# A helical minibinder against a RelE/ParE family toxin

Let's begin with a tryptophan. It sits on a strand of our target, with leucines nearby and a glutamate on either side. The target is a type II toxin-antitoxin system RelE/ParE family toxin from Ottowia, or possibly one domain of it, and facing it is an 86-residue minibinder. Every structure and every change in binding we discuss is computed, and none is measured.

Here is the target: MEASLLMRTSTDTVKPKKELKFCCDAARDELMSLPVDIRKAFGEQFRRVQWGQLPDRVEWFETVGPKVLQMGVRDAHSWYRAMYIQSYPEAIYALHFFQKKTNQTPQRNIDIARKRLSDLNAERTKGRK

And here is the starting binder: NKEIEDVRELMELNRRVYFRYAKIIVEDAEELLEEVEESGPENAEELKEEIREEAADEMIKYQKKTKKIMKKLEKRLKELEEEAAQ

The tryptophan is target W60. The binder's first helix runs across it with L13, N14 and V17, reaches the target's G52–D56 loop with R16 and R20, and meets target R57 with I24 and D28. The second helix approaches W60 with Y62, K65 and I69. Each mutant is made from the best design so far, which I'll call the working design, and is compared with it.

## The tryptophan and the neighboring loop

We start with L13N/Y21V/K65N, which is predicted to diminish binding sharply. In the working design, L13 rests against target W60 and Q86, Y21 lies on target E59, and K65 hydrogen-bonds to the W60 backbone. The mutant cannot be placed reliably, so we have no new contacts to read. A polar group at 13 and shorter side chains at 21 and 65 could each contribute.

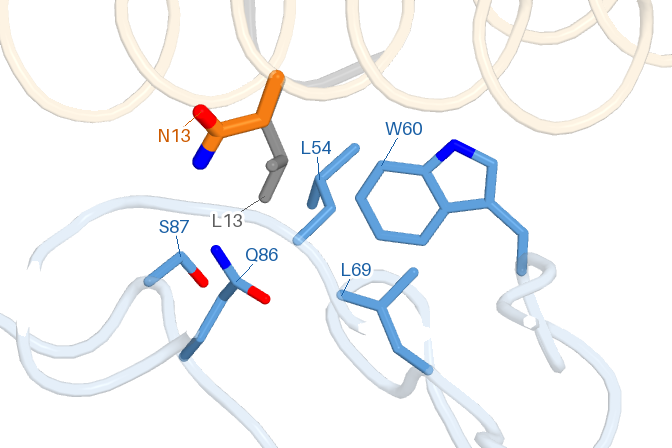
L13N is laid onto the earlier pose near target L54, W60 and Q86, with the old side chain gray, the new one orange and target residues blue. Each close-up shows one of several predicted models, with close polar atoms joined by dashes; some don't hold up in repeat predictions, and the text doesn't count them.

With E9D/N14M/R20L, predicted affinity is far lower. E9 has no regular partner, but N14 hydrogen-bonds to target W60, and R20 to the backbone of target L54 and P55. Neither methionine nor leucine offers a comparable polar group. That is a plausible cause, though the mutant's position is too uncertain to check it.

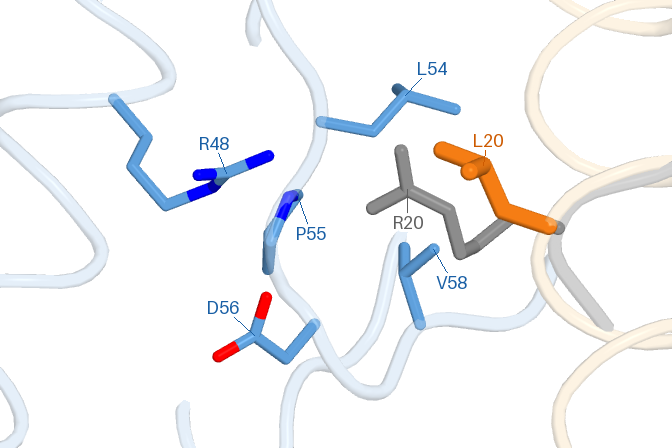
R20L is overlaid on the earlier pose beside target L54, P55, D56 and V58.

L13M/N14W/I24Y ranks lower. Positions 13 and 14 both meet target W60, while I24 leans on target R57. The large rings at 14 and 24 may crowd the interface, but no dependable arrangement emerges, and we cannot single out a replacement.

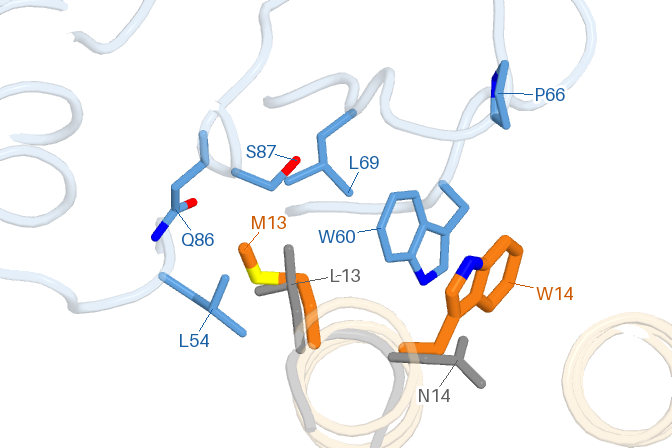
L13M and N14W appear with target L54, W60, L69 and Q86.

For K2N/R20P/I69V, predicted affinity falls steeply. K2 only grazes target P89, and I69 sits against target W60 and E62. Proline removes R20's hydrogen bonds and tends to break a helix, making it the natural suspect. This remains an inference, since the replacements come together and the binding mode is unresolved.

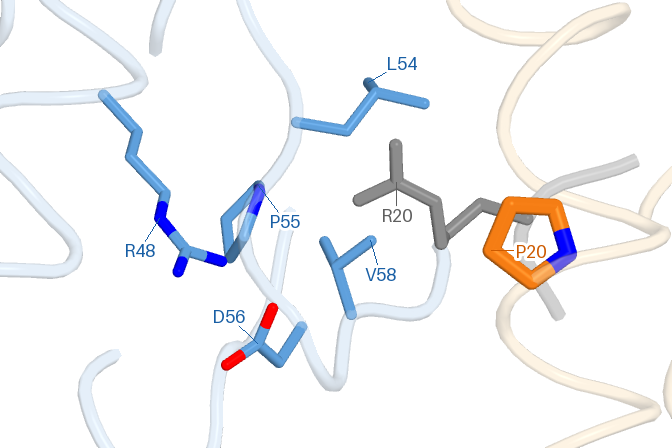
R20P is shown near target L54, P55, D56 and V58.

R20K/Y62W is predicted to destabilize the complex. Lysine stays against the loop but loses arginine's backbone hydrogen bonds, and its positive charge sits near target R48. On the second helix, the new tryptophan still covers target E59 but lacks tyrosine's hydrogen bond to the target W60 backbone. Either change could matter.

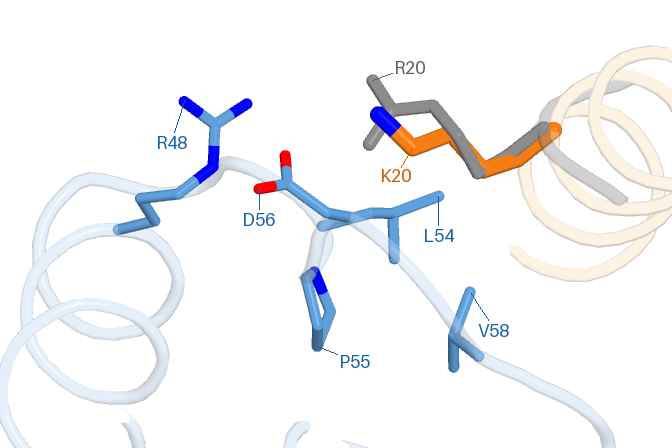
R20K is drawn with target R48, L54, D56 and V58.

K2H/R20Q/K65R leaves predicted affinity about where it was. H2 has no lasting contact, while Q20 hydrogen-bonds to the backbone of target P55 and D56. R65 keeps the bond to the target W60 backbone and adds salt bridges to target E59 and E62. Perhaps a neutral polar group can serve at 20, or perhaps R65 offsets a loss. We keep the starting sequence.

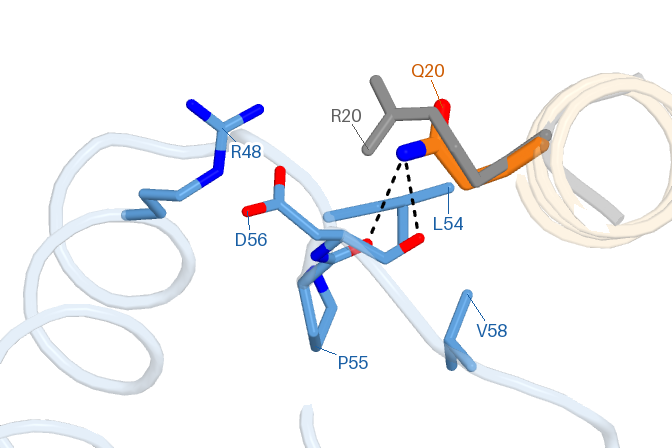
R20Q appears alongside target P55, D56 and V58.

## Along the strand and away from it

Predicted affinity is lower for Y21H/D28Q/I69Y. H21 only brushes target V58 and E59, and Q28 gives up aspartate's salt bridge to target R57. Y69 stays on target W60 and hydrogen-bonds to the target P66 backbone, while binder K65 pairs with target E59. Apparently these gains do not make up for the losses along the strand.

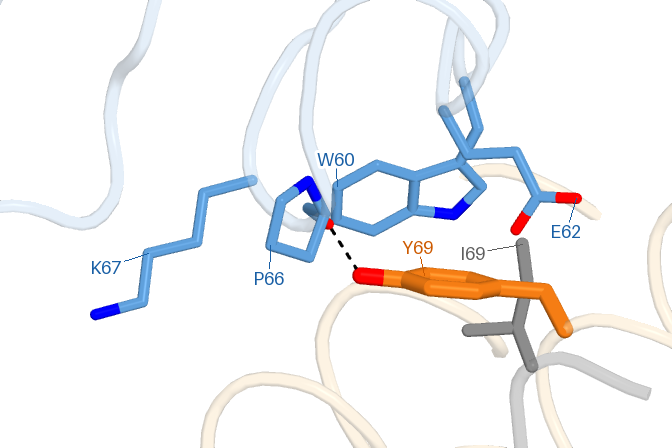
I69Y is shown among target W60, E62, P66 and K67.

The single replacement L80A also ranks lower. This position on the second helix has no consistent target contact before or after, so the interface does not explain the result. The leucine may support the binder's own fold.

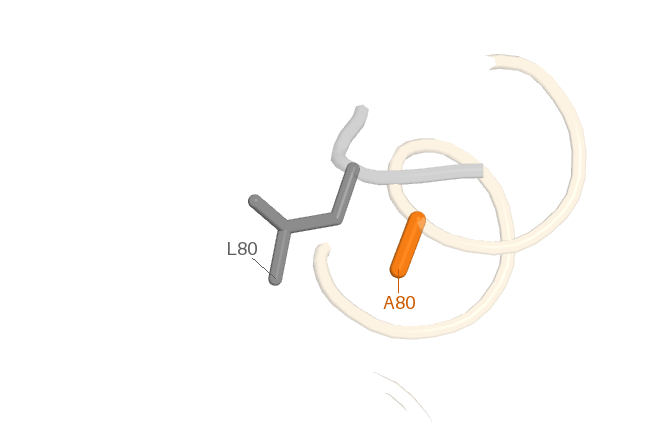
L80A is shown with no target residue close enough to draw.

With I24T, predicted binding is essentially unchanged. Threonine is branched like isoleucine and still lies against target R57. Nearby, binder R20 gains a salt bridge to target D56, and binder V17 trades target E59 and L69 for V58. Position 24 seems to tolerate a smaller, more polar residue, but the replacement is not kept.

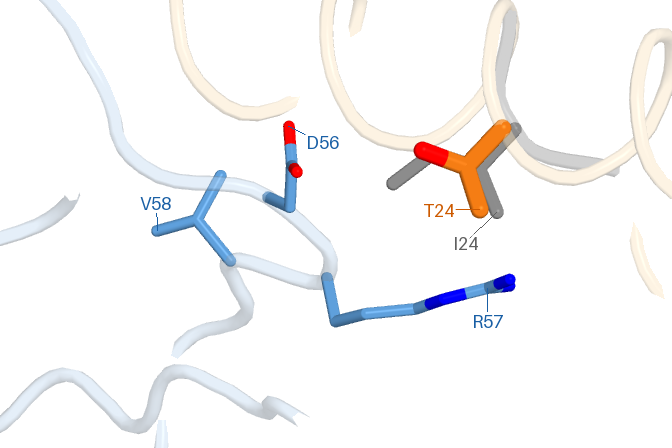
I24T is drawn beside target D56, R57 and V58.

Now take R20L by itself: it is predicted to diminish binding severely. The mutant finds no trustworthy placement, and this time one replacement is responsible. Arginine reaches the loop's backbone with a polar tip that leucine lacks. Together with the glutamine mutant, this suggests that position 20 suits a long side chain able to donate hydrogen bonds.

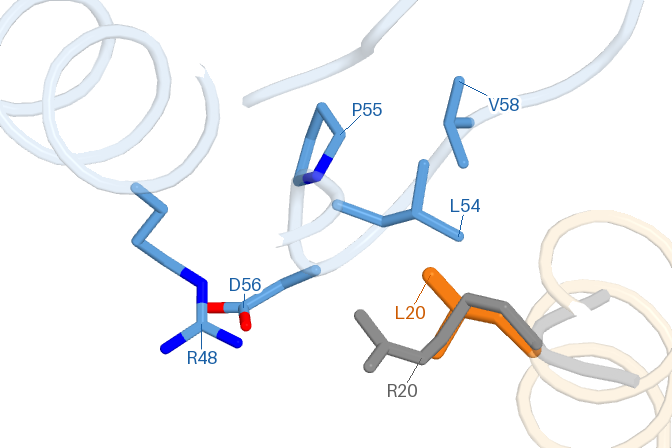
R20L is shown with target R48, L54, P55, D56 and V58.

## The glutamates and the strand beside them

K72R is predicted to boost binding. The lysine, on the second helix, has no steady partner, whereas arginine forms a salt bridge with target E62. The charge is the same, so the likely advantage is arginine's reach and its broad guanidinium group, which pairs well with a carboxylate. This mutant becomes the working design.

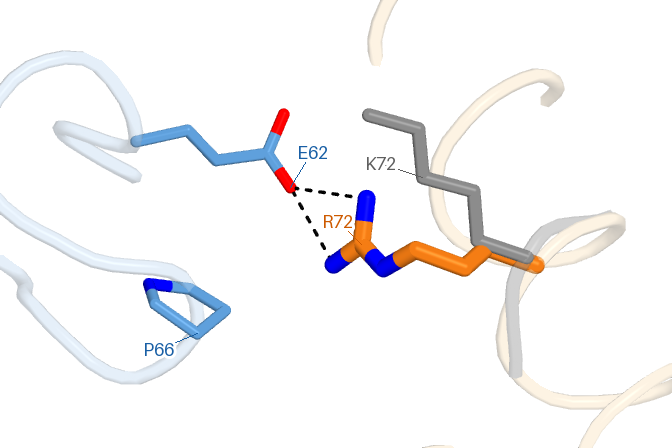
K72R appears near target E62 and P66.

On that background, D6M/Y21R/K68R ranks higher. Positions 6 and 68 previously make no sustained contact; now M6 rests on target P89, and R68 joins R72 in pairing with target E62. R21 only skims target V58 and E59, while binder Y62 moves its hydrogen bond from the target W60 backbone to E59. The new salt bridge echoes K72R, but we cannot divide the credit. All three replacements carry forward.

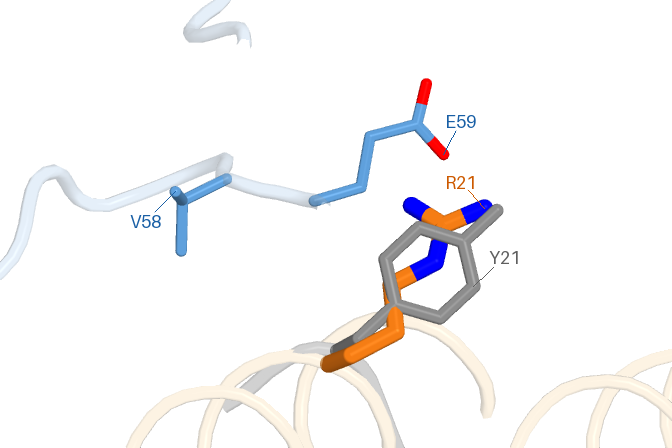
Y21R is drawn with target V58 and E59.

With I24V/Y62A, predicted affinity rises. Valine keeps the contact with target R57, while alanine gives up tyrosine's contacts with target E59. Binder R21 now settles against that glutamate and binder K65 forms a salt bridge to it, although R20 loses its hydrogen bond to the target P55 backbone. Removing the ring may let positive side chains reach E59, but neither replacement is tested alone. Both enter the working design.

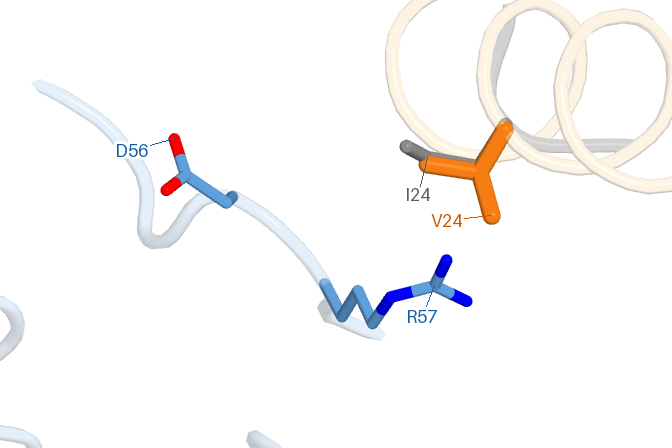
I24V is shown next to target D56 and R57.

I69V/R76E makes little difference to predicted affinity. Valine touches target W60 and E62 just as isoleucine does, and binder K65 adds some contact with W60. Position 76 stays clear of the target with either charge. This suggests that I69V was not the main problem in the proline mutant. The working design stays as it is.

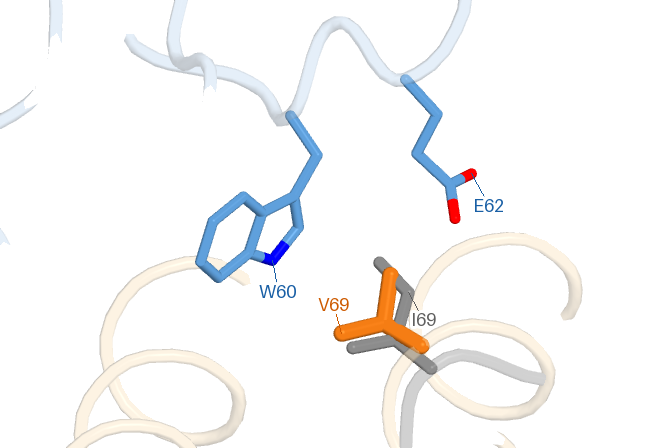
I69V appears with target W60 and E62.

## The hydrophobic patch and the rest of the first helix

L13W/V24E is predicted to destabilize the complex greatly. W13 keeps leucine's contacts with target W60 and Q86 and extends to target L54. E24 stays on target R57 and hydrogen-bonds to its backbone, but brings a negative charge close to target D56, a residue that binder R20 no longer touches. Repulsion at 24, crowding at 13, or both could outweigh the added contacts.

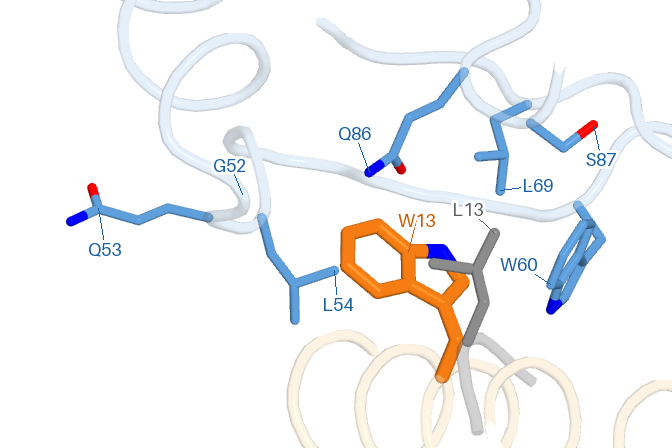
L13W is shown among target L54, W60, L69 and Q86.

F19V ranks about level with the working design. Neither side chain engages the target in a lasting way, so the ring appears dispensable for predicted binding. With no gain, we keep the phenylalanine.

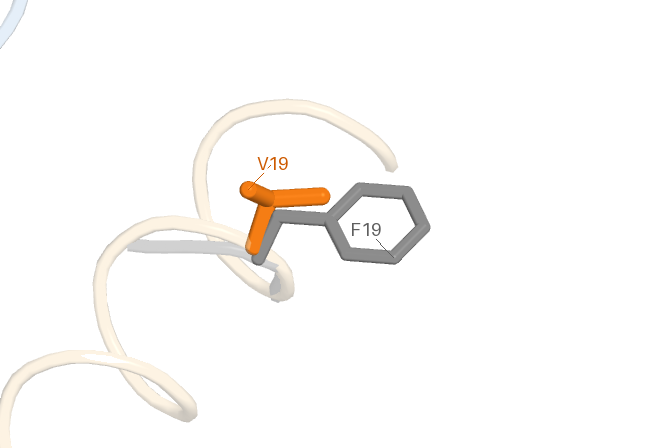
F19V is shown without target residues, as none lies close enough.

Predicted affinity also holds steady with S39A. Position 39 lies away from the target, and losing its hydroxyl has no evident effect. Serine stays.

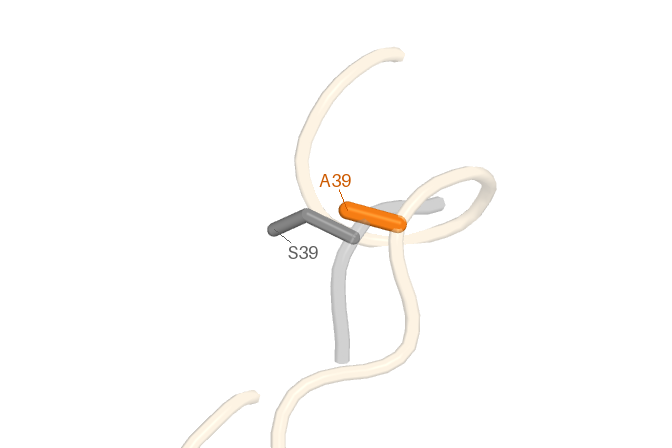
S39A is drawn with no target residue in range.

For V17A/K65M, predicted affinity falls a long way. V17 nestles among target L54, W60 and L69, and K65 links target E59 with the W60 backbone. Alanine would leave that hydrophobic patch less filled, and methionine can make neither of lysine's polar bonds. The mutant has no reliable placement, and we cannot separate the two effects.

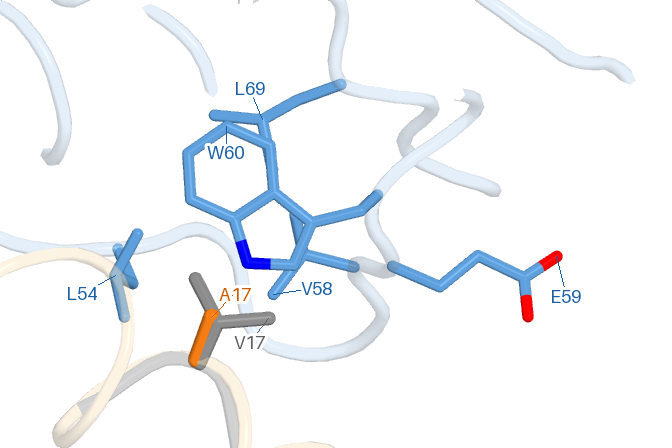
V17A appears with target L54, V58, W60 and L69.

## The resulting complex

The best design carries D6M/Y21R/I24V/Y62A/K68R/K72R. It ranks far higher than the start, and its interface is predicted with confidence.

Its sequence is: NKEIEMVRELMELNRRVYFRRAKVIVEDAEELLEEVEESGPENAEELKEEIREEAADEMIKAQKKTKRIMKRLEKRLKELEEEAAQ

In this model, binder R21 forms a salt bridge with target E59, and binder R20 lies against target D56 and V58. M6's contact with target P89 is not among the main interactions.

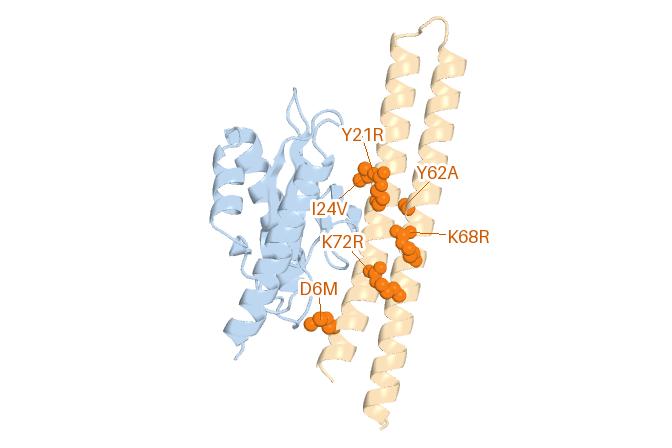
The whole complex shows the target in pale blue, the binder in pale orange and the side chains that differ from the start as orange spheres.

## What this target wants

The predictions favor moderately sized hydrophobic side chains around target W60: L13, V17, and isoleucine or valine at binder position 69, with N14 supplying a hydrogen bond. They also favor positive charge facing the glutamates, with R21 and K65 at target E59, and R68 and R72 at target E62. Only for R72 is the benefit isolated.

At the target's loop, the model keeps binder R16 bonded to the G52 backbone and prefers a long polar residue at 20, where arginine is retained and glutamine may serve. Target R57 is met by a compact branched residue at 24 and by D28's salt bridge. Binder position 62 can be small.

The clearest things to avoid are leucine at 20 and trimming L80 to alanine, each unfavorable by itself. Combined replacements also caution against proline at 20, an acid at 24, bulky rings at 13 or 14, shrinking V17, and removing the charge at 28 or 65.